How does an antibody grip a surface crowded with carboxylates and broken by a few hydrophobic side chains? That is the problem at this site on 4a-hydroxytetrahydrobiopterin dehydratase from unclassified Crocinitomicaceae. All structures and binding effects here are computed, not measured.

Target: MNDSELYKFLNKYNWEIIENQIYKKFIFQNFSKATKFYNLIADEADKKNHHPKVISSYNKLEVFLTTHDEEEITYKDIELGITISNLFNNNYDE

Starting antibody Fv: VH: QVQLQQSGDDLVKPGASVKLSCKASGYIFKNYYIDWIKQRPGQGLEWIGRISSGNGRTYYNEIFKGKATLTVDISSSTAYIQLSSLSSEDSAVYFCARQRLGGNVIAYWGQGTSVTVSS VL: DIQMTQSPASLSASVGETVTITCRTSGDIKNRLAWYQQKQGKSPQLLVYNANKLADGVPSRFSGSGSVTQYTLKISSLQPEDFGNYYCQHYSNSLQTFGGGTKVEIK

Predicted structure:
Amino acid sequence: MNDSELYKFLNKYNWEIIENQIYKKFIFQNFSKATKFYNLIADEADKKNHHPKVISSYNKLEVFLTTHDEEEITYKDIELGITISNLFNNNYDE
Amino acid sequence: QVQLQQSGDDLVKPGASVKLSCKASGYIFKNYYIDWIKQRPGQGLEWIGRISSGNGRTYYNEIFKGKATLTVDISSSTAYIQLSSLSSEDSAVYFCARQRLGGNVIAYWGQGTSVTVSS
Amino acid sequence: DIQMTQSPASLSASVGETVTITCRTSGDIKNRLAWYQQKQGKSPQLLVYNANKLADGVPSRFSGSGSVTQYTLKISSLQPEDFGNYYCQHYSNSLQTFGGGTKVEIK
């Protein structure tokens, strides 16, 4: 994956870079909605065998993705990032 | 248009301290590391250390512990290196640098600041 | 600490020749290795990262290879602007180490 492909992902899906991680904050109507979304993320992460760092604060989920054994952002991060964004768009009105 | 603008060259006396600055622009400063690298005249590159601009966590080359102190000021998008107890061994060009997008490799370099220690 | 041994320390070659610079590490760095070019009086410039990835804007006559503990920078069809110093660097953890450098002189 080159920097141009990474920039395209960041712009299209509104993720940002933090050091060697891609990041997005998701805001929900309430705690129950955030918890259900976390479970959707967890299911997809297990299917892909690739897992995010998640910070849950009431109605907010902050999601961080990187490939730890490479200490770099890889296609695994981008693919899961796209999946998470699509889950949000398809299951929750923005 | 990542830019790292370093402070002007310094002439300092032995035993003094100096604080060099590196002002970042063209990106979100708090989201990246800043590295510092030393190069003595006619010599190779020595990695001094790295600081997370977001949380201030530092990583030092062992030989620079006690010599160099790395800090950041998020509000001004500026990284600093303080060099203490200066001696002739500290006369060098000091570079700040930023990592490549999405990885830890150094990719963007400041222009360097020359520090000359003289009696 | 991972030790870096860069060789040769210097070399001379004619324009159009192919030169090879080697970097050896004391432990597996998992292809987390970069090559830099530094011309006199200038800041270093990234040439290659992750062992074999060419940085944006770098001419294709530069290439990187290797794995585990041995890595190579190849400069094919050497040009006059290629003289200068070359450094390898590992970044396989939060710590960084530069190799000792290779001075490339053009005849």
């Amino acid at each position: 994956m080159n920097d141009s492909e990474l920039y395209k992902f960041l712009n299209k899906y509104n993720w940002e870079i933090i050091e060697n991680q891609i990041y997005k904050k998701f805001i929900f109507q309430n705690f129950s909605k955030a918890t259900k979304f976390y479970n959707l993320i967890a299911d997809e992460a297990d299917k892909k065998n690739h897992h995010p760092k998640v910070i849950s604060s009431y109605n907010k989920l902050e999601v961080f993705l990187t490939t730890h054994d490479e200490e770099e952002i890889t296609y695994k991060d981008i693919e899961l990032g796209i999946t998470i964004s699509n889950l949000f768009n398809n299951n929750y009105d923005e | 248009q990542v830019q790292l603008q370093q402070s002007g060259d310094d002439l300092v006396k032995p035993g003094a301290s100096v604080k060099l600055s590196c002002k970042a622009s063209g990106y979100i400063f708090k989201n990246y590391y800043i590295d510092w690298i030393k190069q003595r005249p006619g010599q190779g590159l020595e990695w001094i250390g790295r600081i997370s601009s977001g949380n201030g966590r530092t990583y030092y080359n062992e030989i620079f512990k006690g010599k160099a102190t790395l800090t950041v000021d998020i509000s001004s998008s500026t990284a600093y290196i303080q060099l203490s107890s200066l001696s002739s061994e500290d006369s060098a060009v000091y570079f700040c640098a930023r990592q490549r997008l999405g990885g830890n490799v150094i990719a963007y370099w400041g222009q360097g600041t020359s520090v000359t220690v003289s009696s | 600490d991972i030790q870096m041994t860069q060789s040769p320390a210097s070399l001379s070659a004619s324009v159009g020749e192919t030169v090879t610079i080697t970097c050896r590490t004391s432990g597996d760095i998992k292809n987390r290795l970069a090559w830099y070019q530094q011309k006199q009086g200038k800041s270093p410039q990234l040439l290659v990262y992750n062992a074999n990835k060419l940085a944006d804007g770098v001419p294709s006559r530069f290439s990187g290879s290797g794995s585990v503990t041995q890595y190579t920078l190849k400069i094919s069809s050497l040009q006059p602007e290629d003289f200068g110093n070359y450094y390898c660097q590992h970044y396989s953890n939060s710590l960084q180490t530069f190799g000792g450098g290779t001075k490339v002189e053009i005849k």

Numbering is sequential along each chain. Antibody residues are marked heavy or light, and unmarked residues are the target's. The parent sequence is the best design so far.

Q: Heavy Ser52 hydrogen-bonds to Glu19. In CDR-H3, heavy Gln99 packs against Glu19, heavy Gly102 pairs backbones with Ile73, and heavy Gly103 grazes the target. True or false: heavy S52G, Q99N, G102D and G103F together change binding very little?

A: False; predicted binding deteriorates sharply, with no reliable pose. Added bulk and negative charge may suit this acidic site poorly.

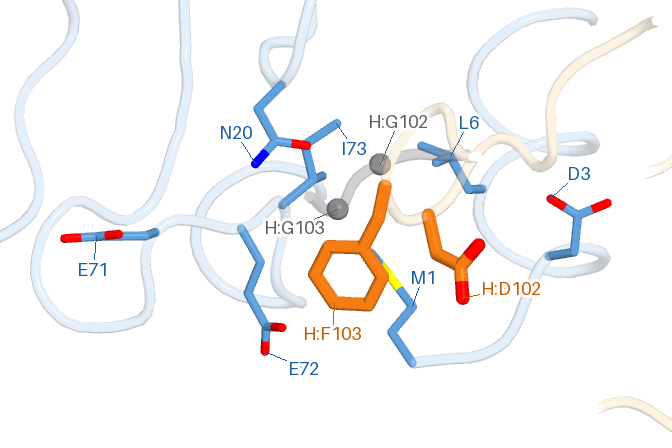
Heavy G102D and G103F near Glu71, Glu72 and Ile73, with old side chains gray, new ones orange and target residues blue. In every panel, a dashed line is a polar contact in that particular model; a bond that most other predictions lack is treated as absent in the text.

Q: Heavy Tyr33, in CDR-H1, packs against Glu19 and hydrogen-bonds to it. How does heavy Y33H alter the interaction?

A: The predicted interaction is diminished, and the pose becomes uncertain. A smaller, more polar ring may cover Glu19 less well.

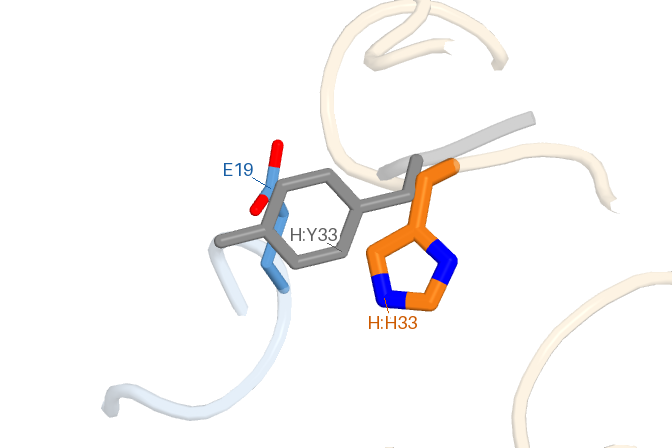
Heavy Y33H beside Glu19.

Q: Heavy Leu101 rests against Asp3, Leu6, Tyr7 and Ile17. Is heavy L101V, with heavy Y33H, G102P and G103S, likely to harm binding?

A: Yes, it is predicted to be very harmful, leaving no dependable pose. Valine has less reach and proline lacks a backbone NH, though the histidine is already costly alone.

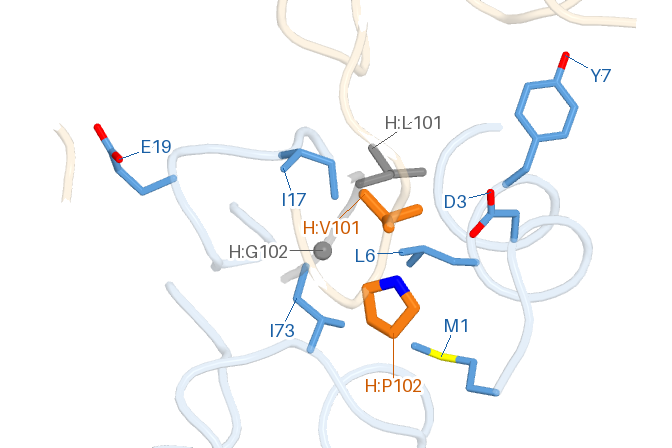
Heavy L101V and G102P near Leu6, Tyr7, Ile17 and Ile73.

Q: Heavy Tyr33 holds Glu19, heavy Ser53 has no steady contact, and light Asn93 brushes Glu71. True or false: heavy Y33F and S53A with light N93K change binding very little?

A: False; predicted binding improves, and this becomes the parent sequence. The phenylalanine still packs against Glu19, suggesting the hydroxyl is dispensable. Light Lys93 hydrogen-bonds to Glu71 through its backbone and brings favorable charge, but no change earns sole credit.

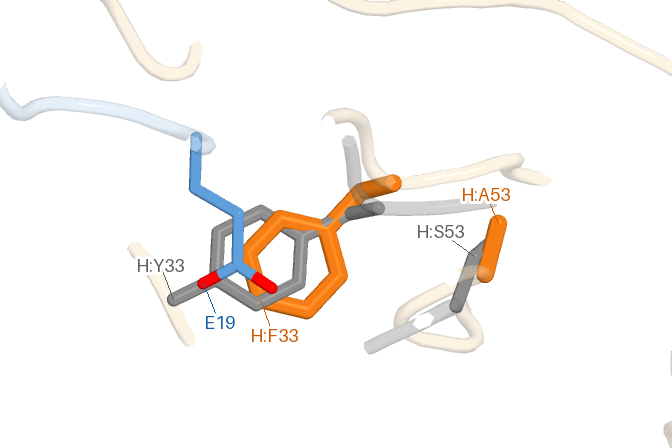
Heavy Y33F and S53A near Glu19.

Q: Heavy Asn31 hydrogen-bonds along the Glu16 to Glu19 stretch, heavy Tyr32 leans on Ile17, and heavy Gly103 and light Ser92 skim Glu71. What do heavy N31I, Y32I and G103L with light S92R do?

A: They diminish the predicted interaction. Light Arg92 forms a salt bridge with Glu71 and heavy Leu103 meets Glu72, but heavy Ile31 only packs against Ile17 and heavy Ile32 loses contact. The lost hydrogen bonds may outweigh the gains.

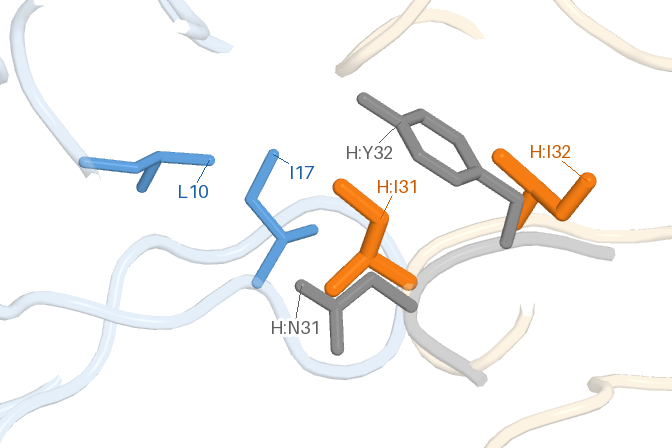
Heavy N31I and Y32I near Leu10 and Ile17, with the old binder overlaid on the new pose.

Q: Heavy Ser52, in CDR-H2, hydrogen-bonds to Glu19. Is heavy S52H likely to be harmful?

A: Yes, the predicted harm is large. Histidine merely packs against Glu19, while heavy Asn31 and Phe33 lose their hold on that residue. The ring probably crowds a space that suits serine.

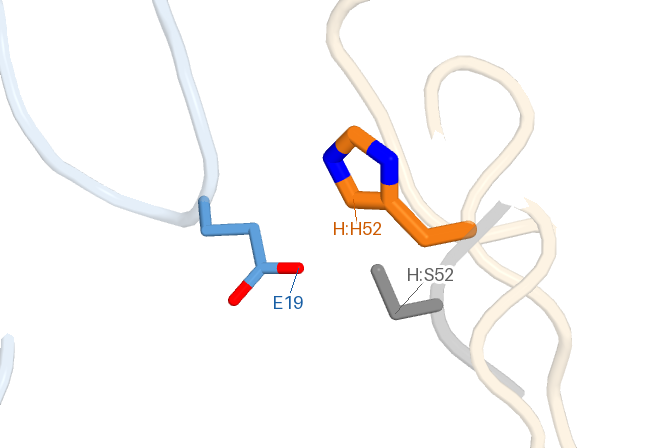
Heavy S52H beside Glu19.

Q: Heavy Arg100 engages Asp3 and the Met1 backbone, heavy Leu101 covers the hydrophobic patch, and light Asp56 sits near like-charged Asp3. True or false: heavy R100H and L101T with light D56M change binding very little?

A: False; predicted binding deteriorates greatly, and no convincing pose emerges. Relieving repulsion apparently cannot repay weakening both a salt bridge and hydrophobic packing.

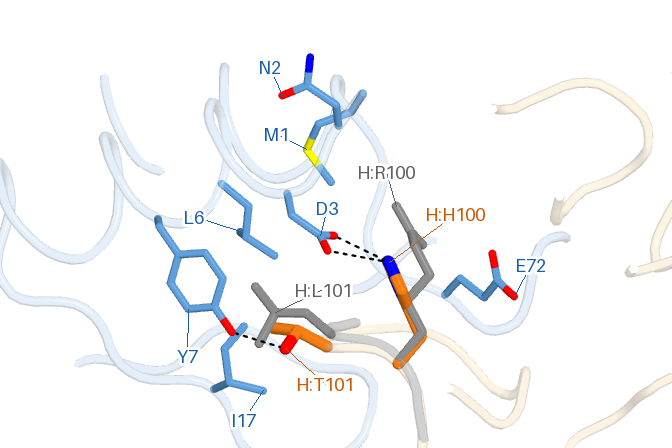
Heavy L101T and R100H near Met1, Asp3, Leu6, Tyr7 and Ile17.

Q: Light Arg32, in CDR-L1, hydrogen-bonds to the Asp69 backbone and lies against Glu71. How does light R32K alter the interaction?

A: The predicted interaction is enhanced, and the change is kept. Lysine forms salt bridges with Glu70 and Glu72, also packing against Glu70 and hydrogen-bonding to its backbone. Its compact charged tip may fit between the carboxylates better.

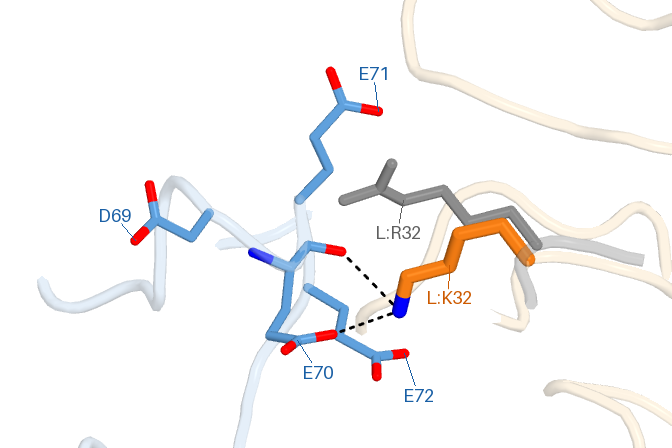
Light R32K beside Asp69, Glu70, Glu71 and Glu72.

Q: Heavy Phe33 and Ser52 hold Glu19, while heavy Arg100 pairs with Asp3 and Glu72. Are heavy F33L, S52G and R100L likely to be harmful together?

A: Yes, severely so in the prediction, which finds no trustworthy pose. Removing a ring, a hydroxyl and a positive charge plausibly loosens separate anchors at once.

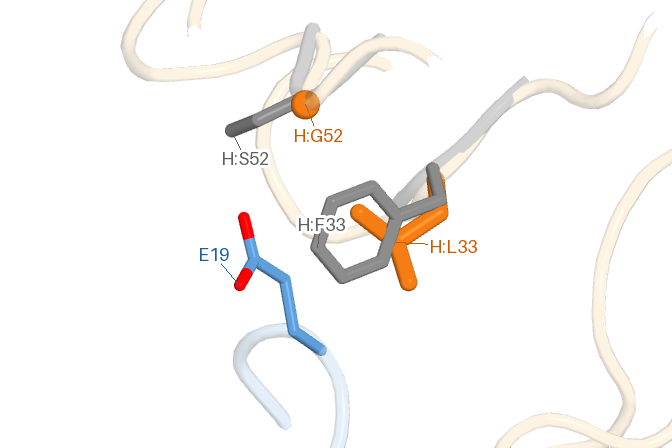
Heavy F33L and S52G near Glu19, with the variant overlaid on the earlier pose.

Q: Heavy Phe33 covers Glu19, heavy Gln99 now hydrogen-bonds to Asn20, and heavy Gly102 pairs with Ile73. True or false: heavy F33Y, Q99H and G102A change binding very little?

A: False; predicted binding deteriorates. Tyrosine regains its Glu19 hydrogen bond and alanine keeps the backbone pairing, but histidine only grazes Asn20 and heavy Asn104 loses a bond to Glu71. CDR-H3 may be seated less well.

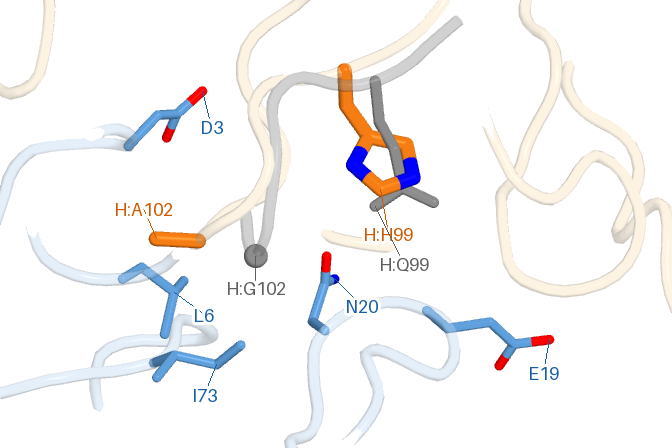
Heavy G102A and Q99H near Glu19, Asn20 and Ile73.

Q: Heavy Gln99 bonds to Asn20, while heavy Gly103, heavy Tyr108 and framework light Tyr49 make only glancing contacts. What do heavy Q99R, G103D and Y108R with light Y49W do?

A: They diminish the predicted interaction. The pose shifts, heavy Asn31 loses its backbone bonds to the target, and neither arginine nor the tryptophan finds a steady partner. Heavy Asp103 lies near Glu71 and Glu72, where repulsion is plausible.

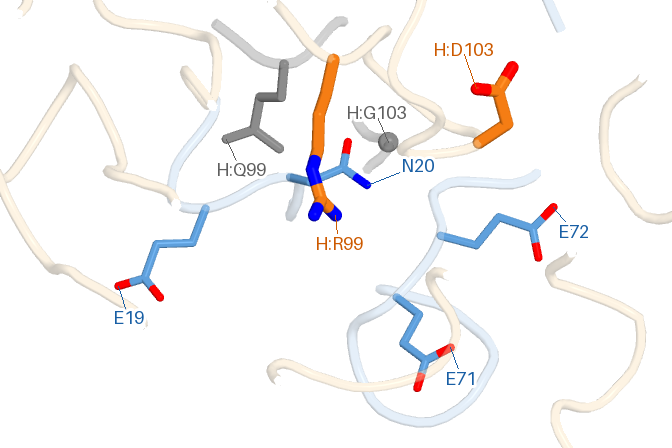
Heavy G103D and Q99R near Asn20, Glu71 and Glu72.

Q: Heavy Asn31 bonds to the Ile17 and Glu19 backbones, heavy Gly103 skirts the acidic loop, and heavy Asn104 hydrogen-bonds to Asn20 and Glu71. Are heavy N31P, G103N and N104L likely to be harmful?

A: Yes, very harmful by prediction, with no settled pose. Neither proline nor leucine can reproduce asparagine's side-chain hydrogen bonds, which may explain the loss.

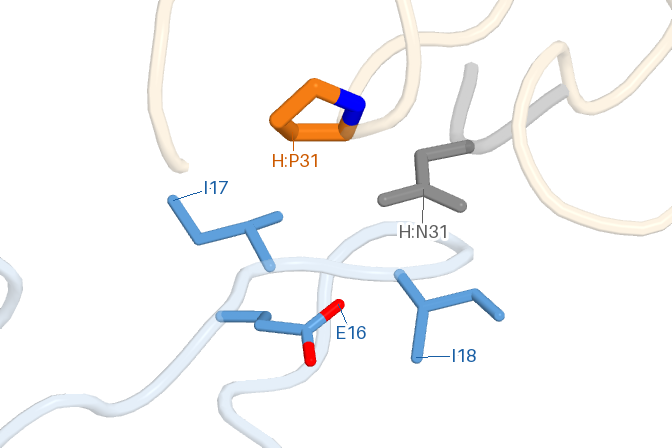
Heavy N31P beside Glu16, Ile17 and Ile18.

Q: Heavy Asn31 and Asn104 make those same bonds, and light Lys32 bridges Glu70 and Glu72. True or false: heavy N31F and N104Y with light K32H change binding very little?

A: False; predicted binding deteriorates. In a shifted pose, the phenylalanine packs against Tyr7, Leu10, Glu16 and Ile17, and the tyrosine against Asn20 and Glu71. Histidine reaches the Asp69 and Glu70 backbones but forms no salt bridge. Extra packing seems a poor trade for the polar contacts.

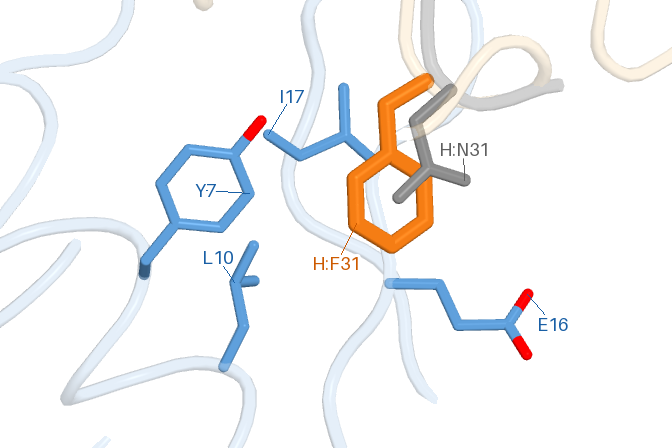
Heavy N31F near Tyr7, Leu10, Glu16 and Ile17, with the old binder overlaid on the new pose.

Q: Heavy Gln99 hydrogen-bonds to Asn20. How does heavy Q99P alone alter the interaction?

A: The predicted interaction is greatly diminished, and the pose is unreliable. Proline restricts the backbone, perhaps in a way its present neighbors cannot accommodate.

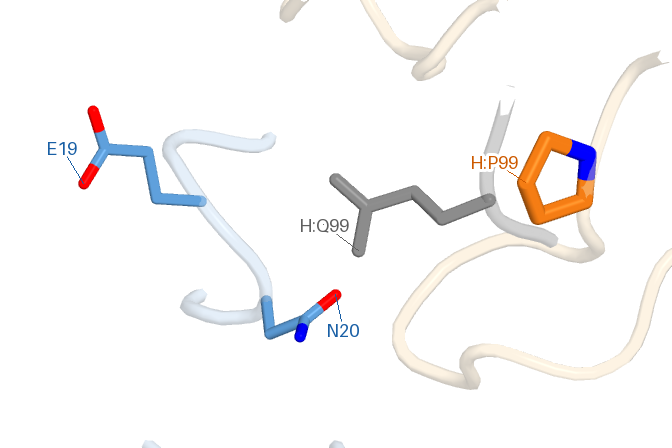
Heavy Q99P near Glu19 and Asn20.

Q: Unlike heavy Gln99, heavy Val105, heavy Ala107 and light Leu95 have no steady target contact. Is heavy Q99P likely to be harmful alongside heavy V105L and A107L and light L95P?

A: No, the set is predicted to be beneficial and becomes the parent sequence. None of the new residues steadily touches the target, but the pose shifts. Heavy Asn31 trades its backbone bonds for a hydrogen bond to Tyr7, heavy Ile28 packs against Tyr7, and heavy Tyr32 bonds to Asp3. The accompanying changes may reshape the loops to accept proline.

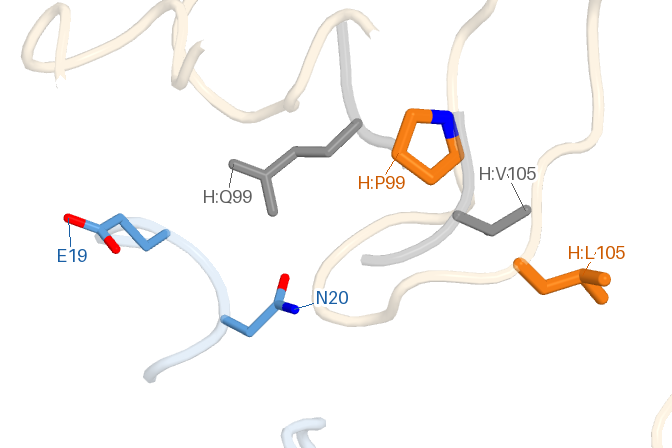
Heavy Q99P and V105L near Glu19 and Asn20.

Q: Light Lys53, in CDR-L2, has no steady target contact. True or false: light K53N changes binding very little?

A: True; predicted binding is about the same, and the parent sequence stays. Asparagine makes no steady contact either. A salt bridge appears between heavy Arg57 and Glu19 without evident benefit.

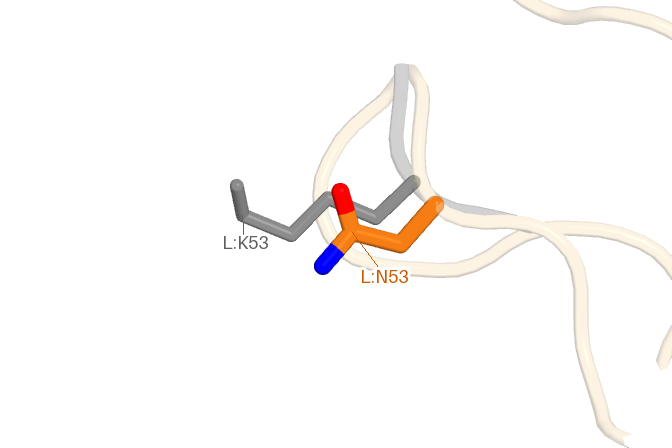
Light K53N, with no target residue close enough to draw.

The best design carries heavy Y33F, S53A, Q99P, V105L and A107L with light R32K, N93K and L95P. It has a confidently modelled interface and is predicted to bind far better than the start.

Final sequence: VH: QVQLQQSGDDLVKPGASVKLSCKASGYIFKNYFIDWIKQRPGQGLEWIGRISAGNGRTYYNEIFKGKATLTVDISSSTAYIQLSSLSSEDSAVYFCARPRLGGNLILYWGQGTSVTVSS VL: DIQMTQSPASLSASVGETVTITCRTSGDIKNKLAWYQQKQGKSPQLLVYNANKLADGVPSRFSGSGSVTQYTLKISSLQPEDFGNYYCQHYSKSPQTFGGGTKVEIK

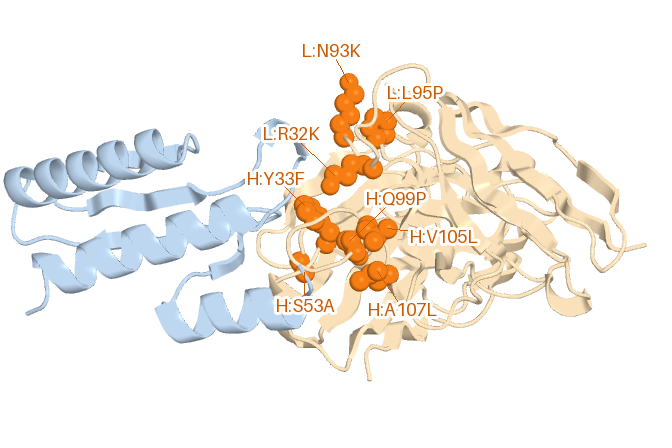
The final complex, with the target pale blue, the binder pale orange and changed side chains as orange spheres.

The predictions favor a hydrophobic anchor ringed by well-placed positive charges. Heavy Leu101 covers Leu6, Tyr7 and Ile17, while heavy Ile28, Asn31 and Tyr32 surround Tyr7. Heavy Arg98 pairs with Asp3, heavy Arg100 with Glu72, light Lys30 with Asp69, and light Lys32 with Glu70 and Glu72.

Around Glu19, they favor a phenyl ring at heavy 33 and a small serine at heavy 52, with heavy Asn55 and Tyr59 supplying hydrogen bonds. Heavy Gly102 and Gly103 offer their backbones to Ile73 and Asn20, and heavy Asn104 bonds to Asn20 and Glu71.

They disfavor histidine at heavy 33 or 52, and proline at heavy 99 without supporting changes. On weaker evidence from combined changes, they also disfavor shortening heavy Leu101, removing the charge of heavy Arg100, putting hydrophobic residues at heavy 31 or 104, and adding bulk or acid at the CDR-H3 glycines.